# A nanobody against a Bet v I/major latex protein from Stephania

A leucine flanked by two prolines marked the site on the target, a Bet v I/major latex protein domain-containing protein from Stephania. Aspartates bordered this nonpolar patch, and all three CDR loops of the starting nanobody reached the site.

Target sequence: MAQLSRQHVLEVESEIKCPADAFYDLLKNKIIDTPILFPEIYKSSKVLQGDGKSLGSVMHWVYVIDAKSDQYLEVKGKLTEADDEKRSLTYTAVGGDVLKTHKSFAARVSVTPKSKGSSIVKWSIIYEKLNEDDPNPLPYCDIFAGITSKYDAHFHNNHQVIN

Starting nanobody: QLQLQESGPGLVKPSETLSLTCTVSGGSISTAAYVWGWIRQPPGKGLEWIGDIIHSGITAYNPSLENRVTISVDTSKNQFSLKLSSVTAADTAVYYCARARYGSKDSSGYDVRGQGTLVTVSS

Backbone model:
Amino acid sequence: MAQLSRQHVLEVESEIKCPADAFYDLLKNKIIDTPILFPEIYKSSKVLQGDGKSLGSVMHWVYVIDAKSDQYLEVKGKLTEADDEKRSLTYTAVGGDVLKTHKSFAARVSVTPKSKGSSIVKWSIIYEKLNEDDPNPLPYCDIFAGITSKYDAHFHNNHQVIN
Amino acid sequence: QLQLQESGPGLVKPSETLSLTCTVSGGSISTAAYVWGWIRQPPGKGLEWIGDIIHSGITAYNPSLENRVTISVDTSKNQFSLKLSSVTAADTAVYYCARARYGSKDSSGYDVRGQGTLVTVSS
């Protein structure tokens, strides 16, 4: 009898004061810029394959699990879903440190309108553990909520630019 | 010198709520890389994972218990807690609080565990 999938999902939501399409476009077009916008956690990034914005693009990030760690981690994330109508992106790990403890690891972000000028940003970690006794990847929820916060701050700084 | 200490009633009546607190000393619960967990061992059985929490309050629960379990954190007291509602004799176990260092390259299970506290569910 095959076991039921040991697929797990952790989710974190944040409300932001940005229109949903504008924030989604910012994420999609500038997710490679995380070392610039969120340098406490993300140390470097590059596009390994594709343009970094289209399905099948592979990106490489170097990061730390928290701002005080000097243990550098890496991940190769492939964009496996990009749905502009639903404002949803999925980055699936195809290499790196998360796959040393997980059979699969993916991060999905969706941006939905809440009210005029505000949106809900939901990050979902979709994963399977190699060993079910291993801890769940809860610190990544903080990291992804941090991405939302830093990109929201960036959005508002850009709307204060003098022409 | 990090130490974890479980506290709470050792006897709980059926249908009531089991409530335990873990006090962390020699370290801070607010360290973002660490995951704080509750596990239990029923008599004559293996360890069962109950759930985890991080300093921001985000939780993950064992699906078999999620309808009855609440884990919370109080960073100002350097504590995290477990509530398990509607208990039965099947919930009799030694309960442990624990810490896992979550990291990429050598990430594994819990690296620090309390001494455990027996909770008996009995009329």

Every structure and every effect on binding came from computational prediction, not measurement. Numbering runs sequentially along each chain, without an antibody scheme. All mutations were in the nanobody, and each mutant was compared with the baseline, the best design up to that point.

## A32I and I54P

Ala32 in CDR1 rested against target Asp66, and Ile54 in CDR2 against target Leu138 and Pro139. With both replaced, the mutant ranked far worse and could not be placed reliably on the target. Proline may have distorted CDR2, although the mutations were not separated.

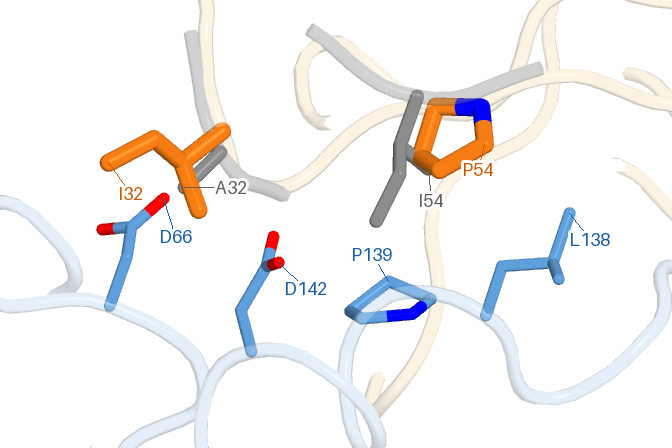
I54P and A32I near target Asp66, Leu138, Pro139 and Asp142, with old side chains gray, new ones orange and target residues blue. Here and below, any dashes link polar atoms that lie close in one sampled model; the text counts only contacts that most of the models share.

## R101L and S107N

In CDR3, Arg101 only grazed target Gln71, and Ser107 target Thr101. Predicted binding was essentially unchanged. Leu101 made no consistent contact, while Asn107 hydrogen-bonded to target Asp134. A new bond need not bring a net gain, perhaps because it replaces bonds to water.

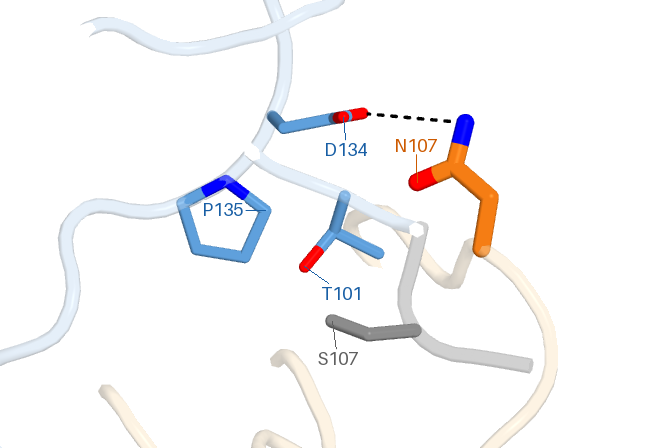
S107N beside target Thr101, Asp134 and Pro135.

## T59V

Thr59 in CDR2 brushed target Leu10 and Leu138. Exchanging its hydroxyl for a methyl left the ranking about the same. Val59 still only skimmed Leu138, suggesting a peripheral role, although binder Ile58 gained contact with target Val12, and binder Tyr102 with target Asn136.

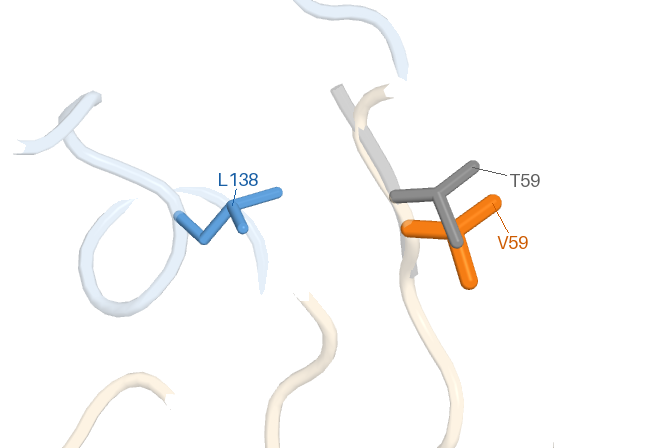
T59V beside target Leu138.

## Y102N and K105L

Tyr102 in CDR3 lay against target Ile65, Pro135, Pro137, Pro139 and Tyr140 and hydrogen-bonded to target His102. Binder Lys105 met target Leu73 and Asp97 and bonded to the Tyr72 backbone. Predicted binding became far weaker, with no dependable arrangement of the complex. Aromatic rings fit well against prolines, so losing tyrosine plausibly hurt, but losing lysine may have contributed.

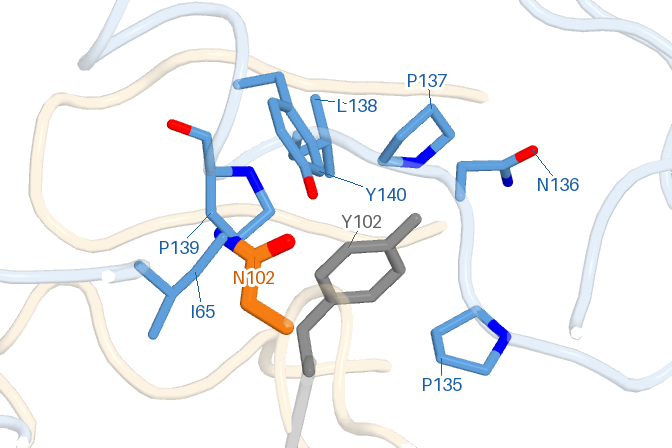
Y102N, laid onto the baseline pose, with target Ile65 and Pro135 through Tyr140.

## I54V

This mutation trimmed one carbon from Ile54, which contacted target Leu138 and Pro139. The mutant ranked worse. Valine reached the same residues, but binder Val35 lost target Pro135, and binder Lys105 its bond to target Tyr72. Isoleucine's extra bulk may have helped seat the whole interface.

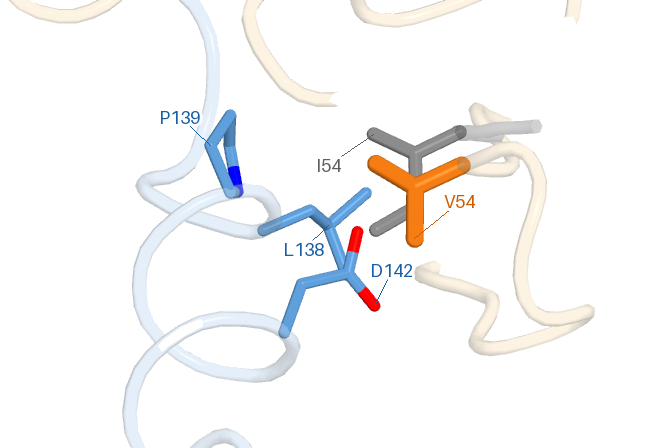
I54V with target Leu138, Pro139 and Asp142.

## H55Y

His55 in CDR2 hydrogen-bonded to target Asp142. Tyrosine made little difference to predicted binding, even though it scarcely reached the aspartate. The bond seemed dispensable, possibly because binder Ser56 also held Asp142.

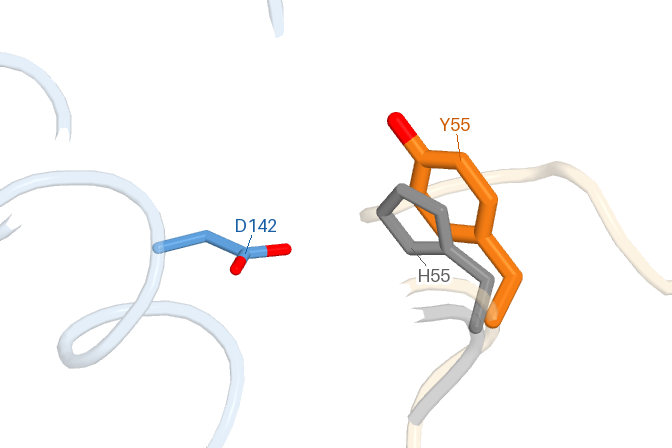
H55Y beside target Asp142.

## A32V and A33R

Both CDR1 alanines met target Asp66, Ala32 by close contact and Ala33 through a backbone hydrogen bond. Enlarging them weakened predicted binding. Val32 kept its contact, but Arg33 merely brushed target Ile65, Asp66 and Ser69, and binder Ile54 lost target Pro139. No salt bridge replaced the backbone bond, which may explain the decline.

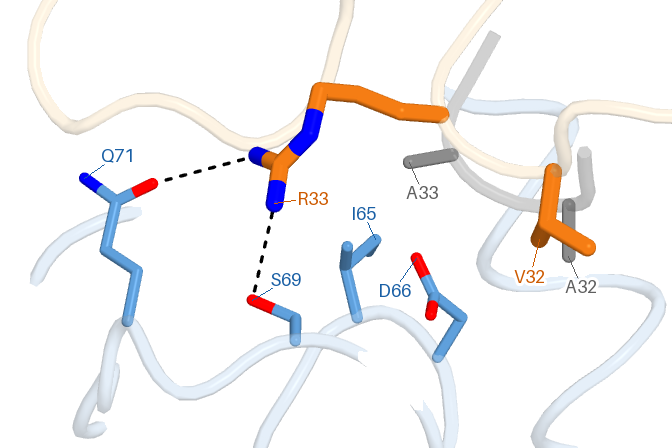
A33R and A32V near target Ile65, Asp66, Ser69 and Gln71.

## V35Q and I53K

Val35 in CDR1 sat against target Pro135 and Pro139, while Ile53 in CDR2 grazed target Leu138. This pair ranked far worse and yielded no trustworthy placement. Both mutations brought polar groups near a nonpolar surface, and either might have disturbed the interface or the nanobody's own packing.

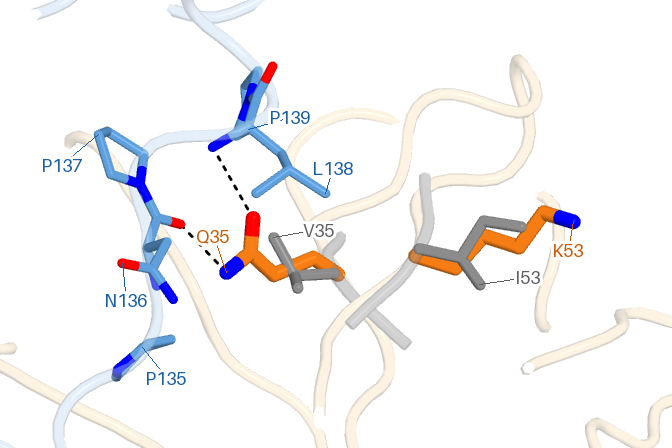
V35Q and I53K with target Pro135 through Pro139.

## K105H and S107Y

Lys105 in CDR3 reached target Tyr72, Leu73 and Asp97, whereas Ser107 hardly touched target Thr101. With rings at both positions, predicted binding was far weaker. The complex was too uncertain to interpret, though loss of the flexible cation and crowding by tyrosine were both plausible causes.

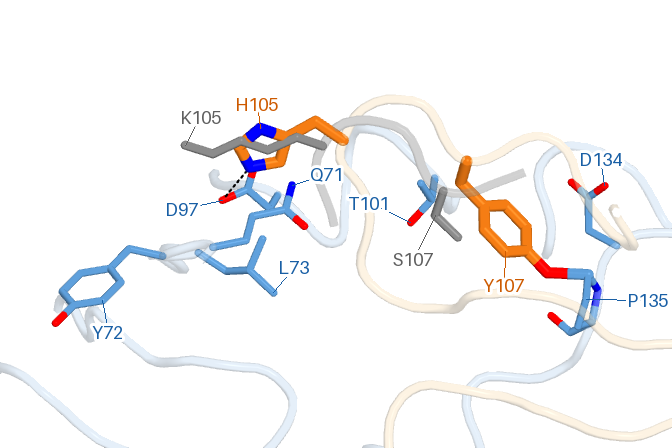
K105H and S107Y near target Gln71 through Leu73, Asp97, Thr101, Asp134 and Pro135.

## A32Y and Y102L

Binder Ala32 adjoined target Asp66, and binder Tyr102 covered the target's proline-rich stretch. The mutant ranked far worse, and no reliable binding mode emerged. Like asparagine, leucine may have been a poor substitute for the aromatic ring, but added bulk at position 32 could also have been responsible.

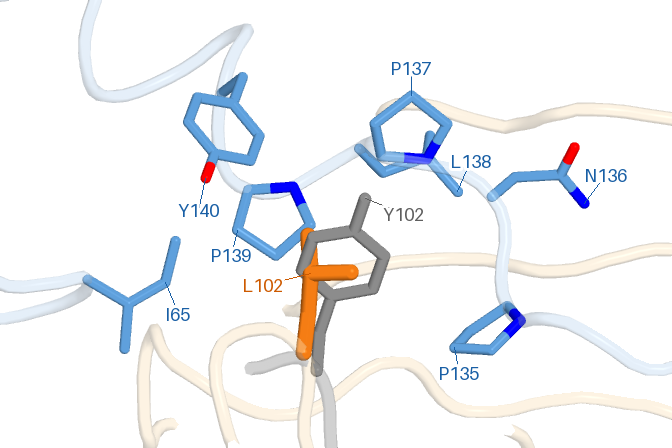
Y102L with target Ile65 and Pro135 through Tyr140.

## A32S and V35I

In CDR1, Ala32 contacted target Asp66, and Val35 target Pro135 and Pro139. Predicted binding grew stronger, and this mutant became the baseline. Ser32 lightly touched target Ile65, Asp66, Pro139 and Asp142, while Ile35 rested on Pro139. Binder Ile58 gained target Val12, and binder Lys105 lost its bond to target Tyr72. Isoleucine may have filled the nonpolar patch better, or serine suited its acidic neighbours.

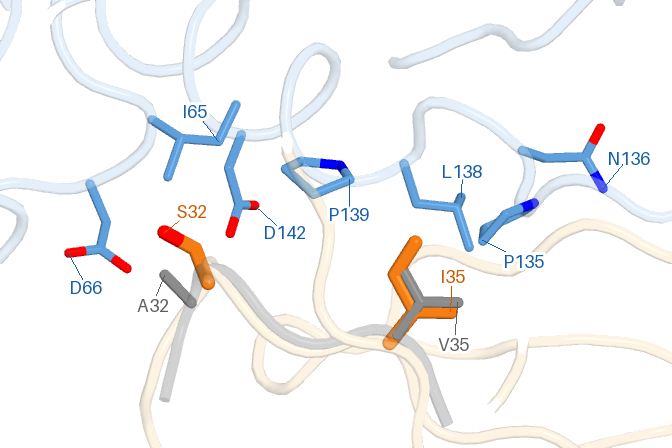
V35I and A32S near target Ile65, Asp66, Pro135, Leu138, Pro139 and Asp142.

## A60S and S107A

Ala60 in CDR2 lay against target Asn136 and Leu138, and Ser107 in CDR3 skimmed target Thr101, Asp134 and Pro135. The mutant ranked far worse. Yet Ser60 hydrogen-bonded to Asn136 and kept Leu138, Ala107 still brushed Thr101 and Asp134, and binder Lys105 gained target Leu73. These contacts did not explain the drop.

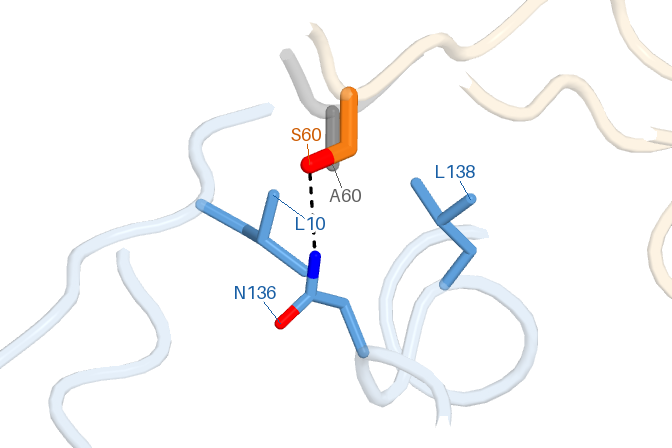
A60S with target Leu10, Asn136 and Leu138.

## A60S and S104R

Binder Ala60, beside target Asn136 and Leu138, was mutated again, now together with CDR3 Ser104, which grazed target Gln71. This combination ranked better and became the baseline. Ser60 again bonded to Asn136, and Arg104 only brushed Gln71. Since A60S appeared in both mutants, their opposite outcomes pointed to the partner mutations, for reasons the contacts did not reveal.

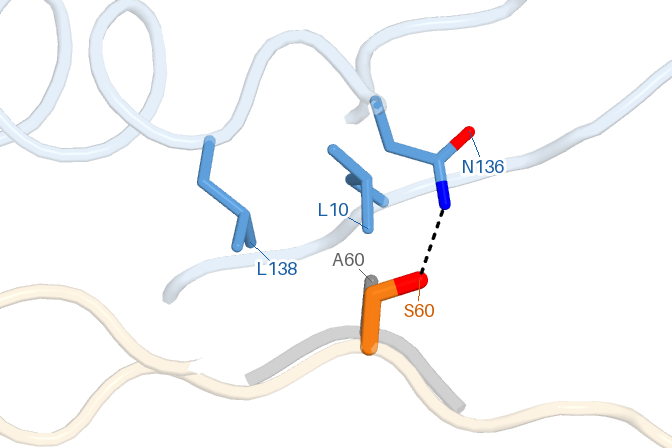
A60S beside target Leu10, Asn136 and Leu138.

## S60D and G103L

Binder Ser60 engaged target Asn136 and Leu138, while Gly103 in CDR3 lay just within reach of target Ile65, Gln71 and Leu73. Far weaker predicted binding followed, without a credible placement. A carboxylate beside Leu138 may have been costly, or CDR3 may have needed glycine's small size and flexibility.

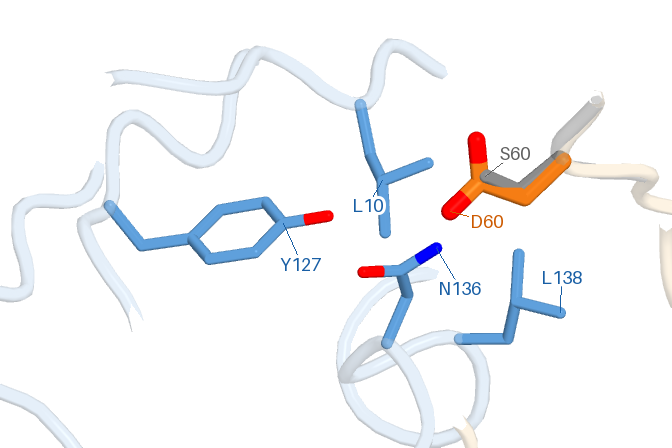
S60D, laid onto the baseline pose, with target Leu10, Tyr127, Asn136 and Leu138.

## I54V and G109W

Binder Ile54 now contacted target Leu138 and Asp142, and Gly109 in CDR3 grazed target Pro135. The mutant ranked far worse. Val54 kept only Leu138, while Trp109 covered target Thr101, Asp134 and Pro135 and hydrogen-bonded to Asp134. Contacts also shifted elsewhere: binder His55 lost its bond to Asp142, and binder Ala100 lost Pro135. I54V had already hurt alone, and tryptophan may have made its contacts at the expense of existing ones.

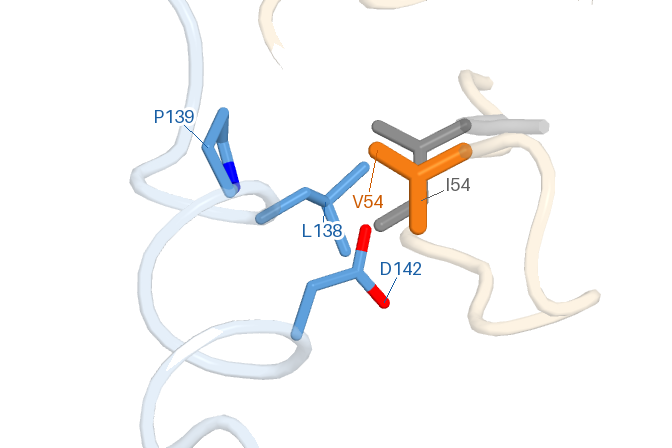
I54V near target Leu138, Pro139 and Asp142.

## D52E

Asp52 in CDR2 only just reached target Asn136 and Leu138. Lengthening it by one methylene strengthened predicted binding, and the mutation was carried forward. Glu52 lay against target Pro135, Asn136 and Leu138 and hydrogen-bonded to both the backbone and side chain of Asn136. With charge unchanged, reach was the likely advantage. Among other shifts, binder Lys105 formed a salt bridge with target Asp97, and binder Ser32 took over from Ala33 in bonding to target Asp66.

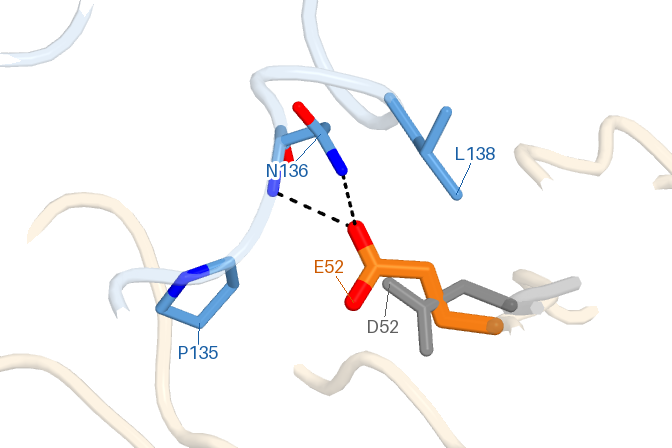
D52E with target Pro135, Asn136 and Leu138.

## T31N and G109R

Thr31 in CDR1 hydrogen-bonded to target Asp66, and Gly109 in CDR3 brushed target Pro135. Predicted binding was weaker. Asn31 lost the bond, and Arg109 only skimmed target Asn131, Asp133, Asp134 and Pro135. The salt bridge to target Asp97 passed from binder Lys105 to Arg104. Either the lost bond or the rearranged CDR3 contacts could have accounted for the decline.

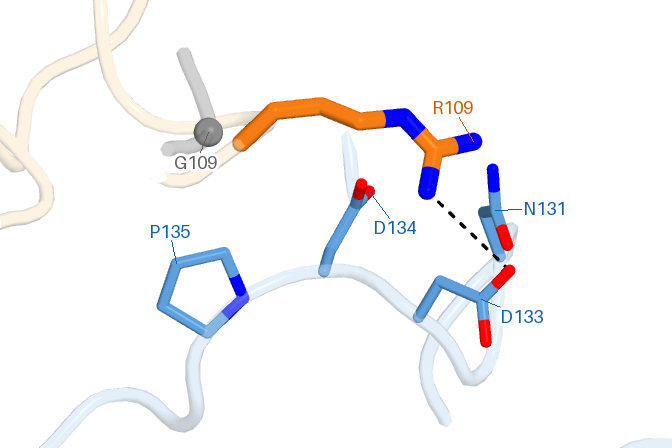
G109R near target Asn131, Asp133, Asp134 and Pro135.

## The design with A32S, V35I, D52E, A60S and S104R

The best design carried these five mutations and ranked far better than the start, with a confidently predicted interface.

Final nanobody: QLQLQESGPGLVKPSETLSLTCTVSGGSISTSAYIWGWIRQPPGKGLEWIGEIIHSGITSYNPSLENRVTISVDTSKNQFSLKLSSVTAADTAVYYCARARYGRKDSSGYDVRGQGTLVTVSS

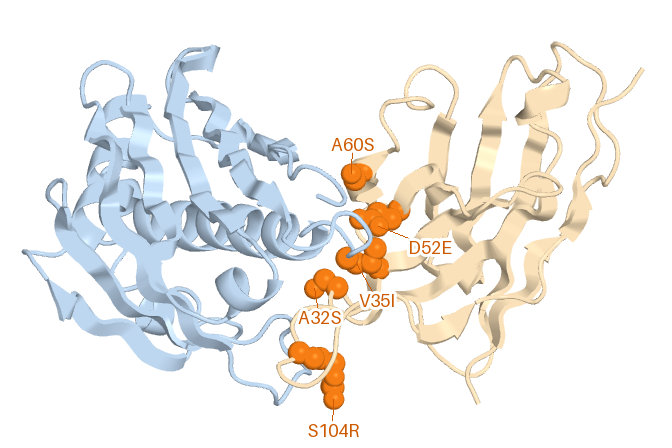
The final complex, with the target pale blue, the nanobody pale orange and side chains that differ from the start as orange spheres.

## What this target wanted from a binder

The predictions favored nonpolar cover for the target's Pro135 to Cys141 stretch, supplied by binder Ile35, Ile54, Ile58, Ala100 and Tyr102. Isoleucine outranked valine at position 54, while the case for an aromatic ring at 102 rested on its broad contacts and on double mutants.

They also favored polar groups with suitable reach, most clearly binder Glu52 at target Asn136, alongside binder Ser60. Around the rim, binder Thr31 and Ser32 held target Asp66, binder Ser56 held target Asp142, and binder Lys105 paired with target Asp97 despite the like charge of target Lys100 nearby.

Choices to avoid, all inferred from double mutants, included proline at binder position 54, long polar side chains at 35 and 53, an acid at 60, replacement of Lys105, and bulk at 32, 33, 103 or 109. Near the proline-rich patch, the predictions favored small adjustments in length and polarity over drastic replacements.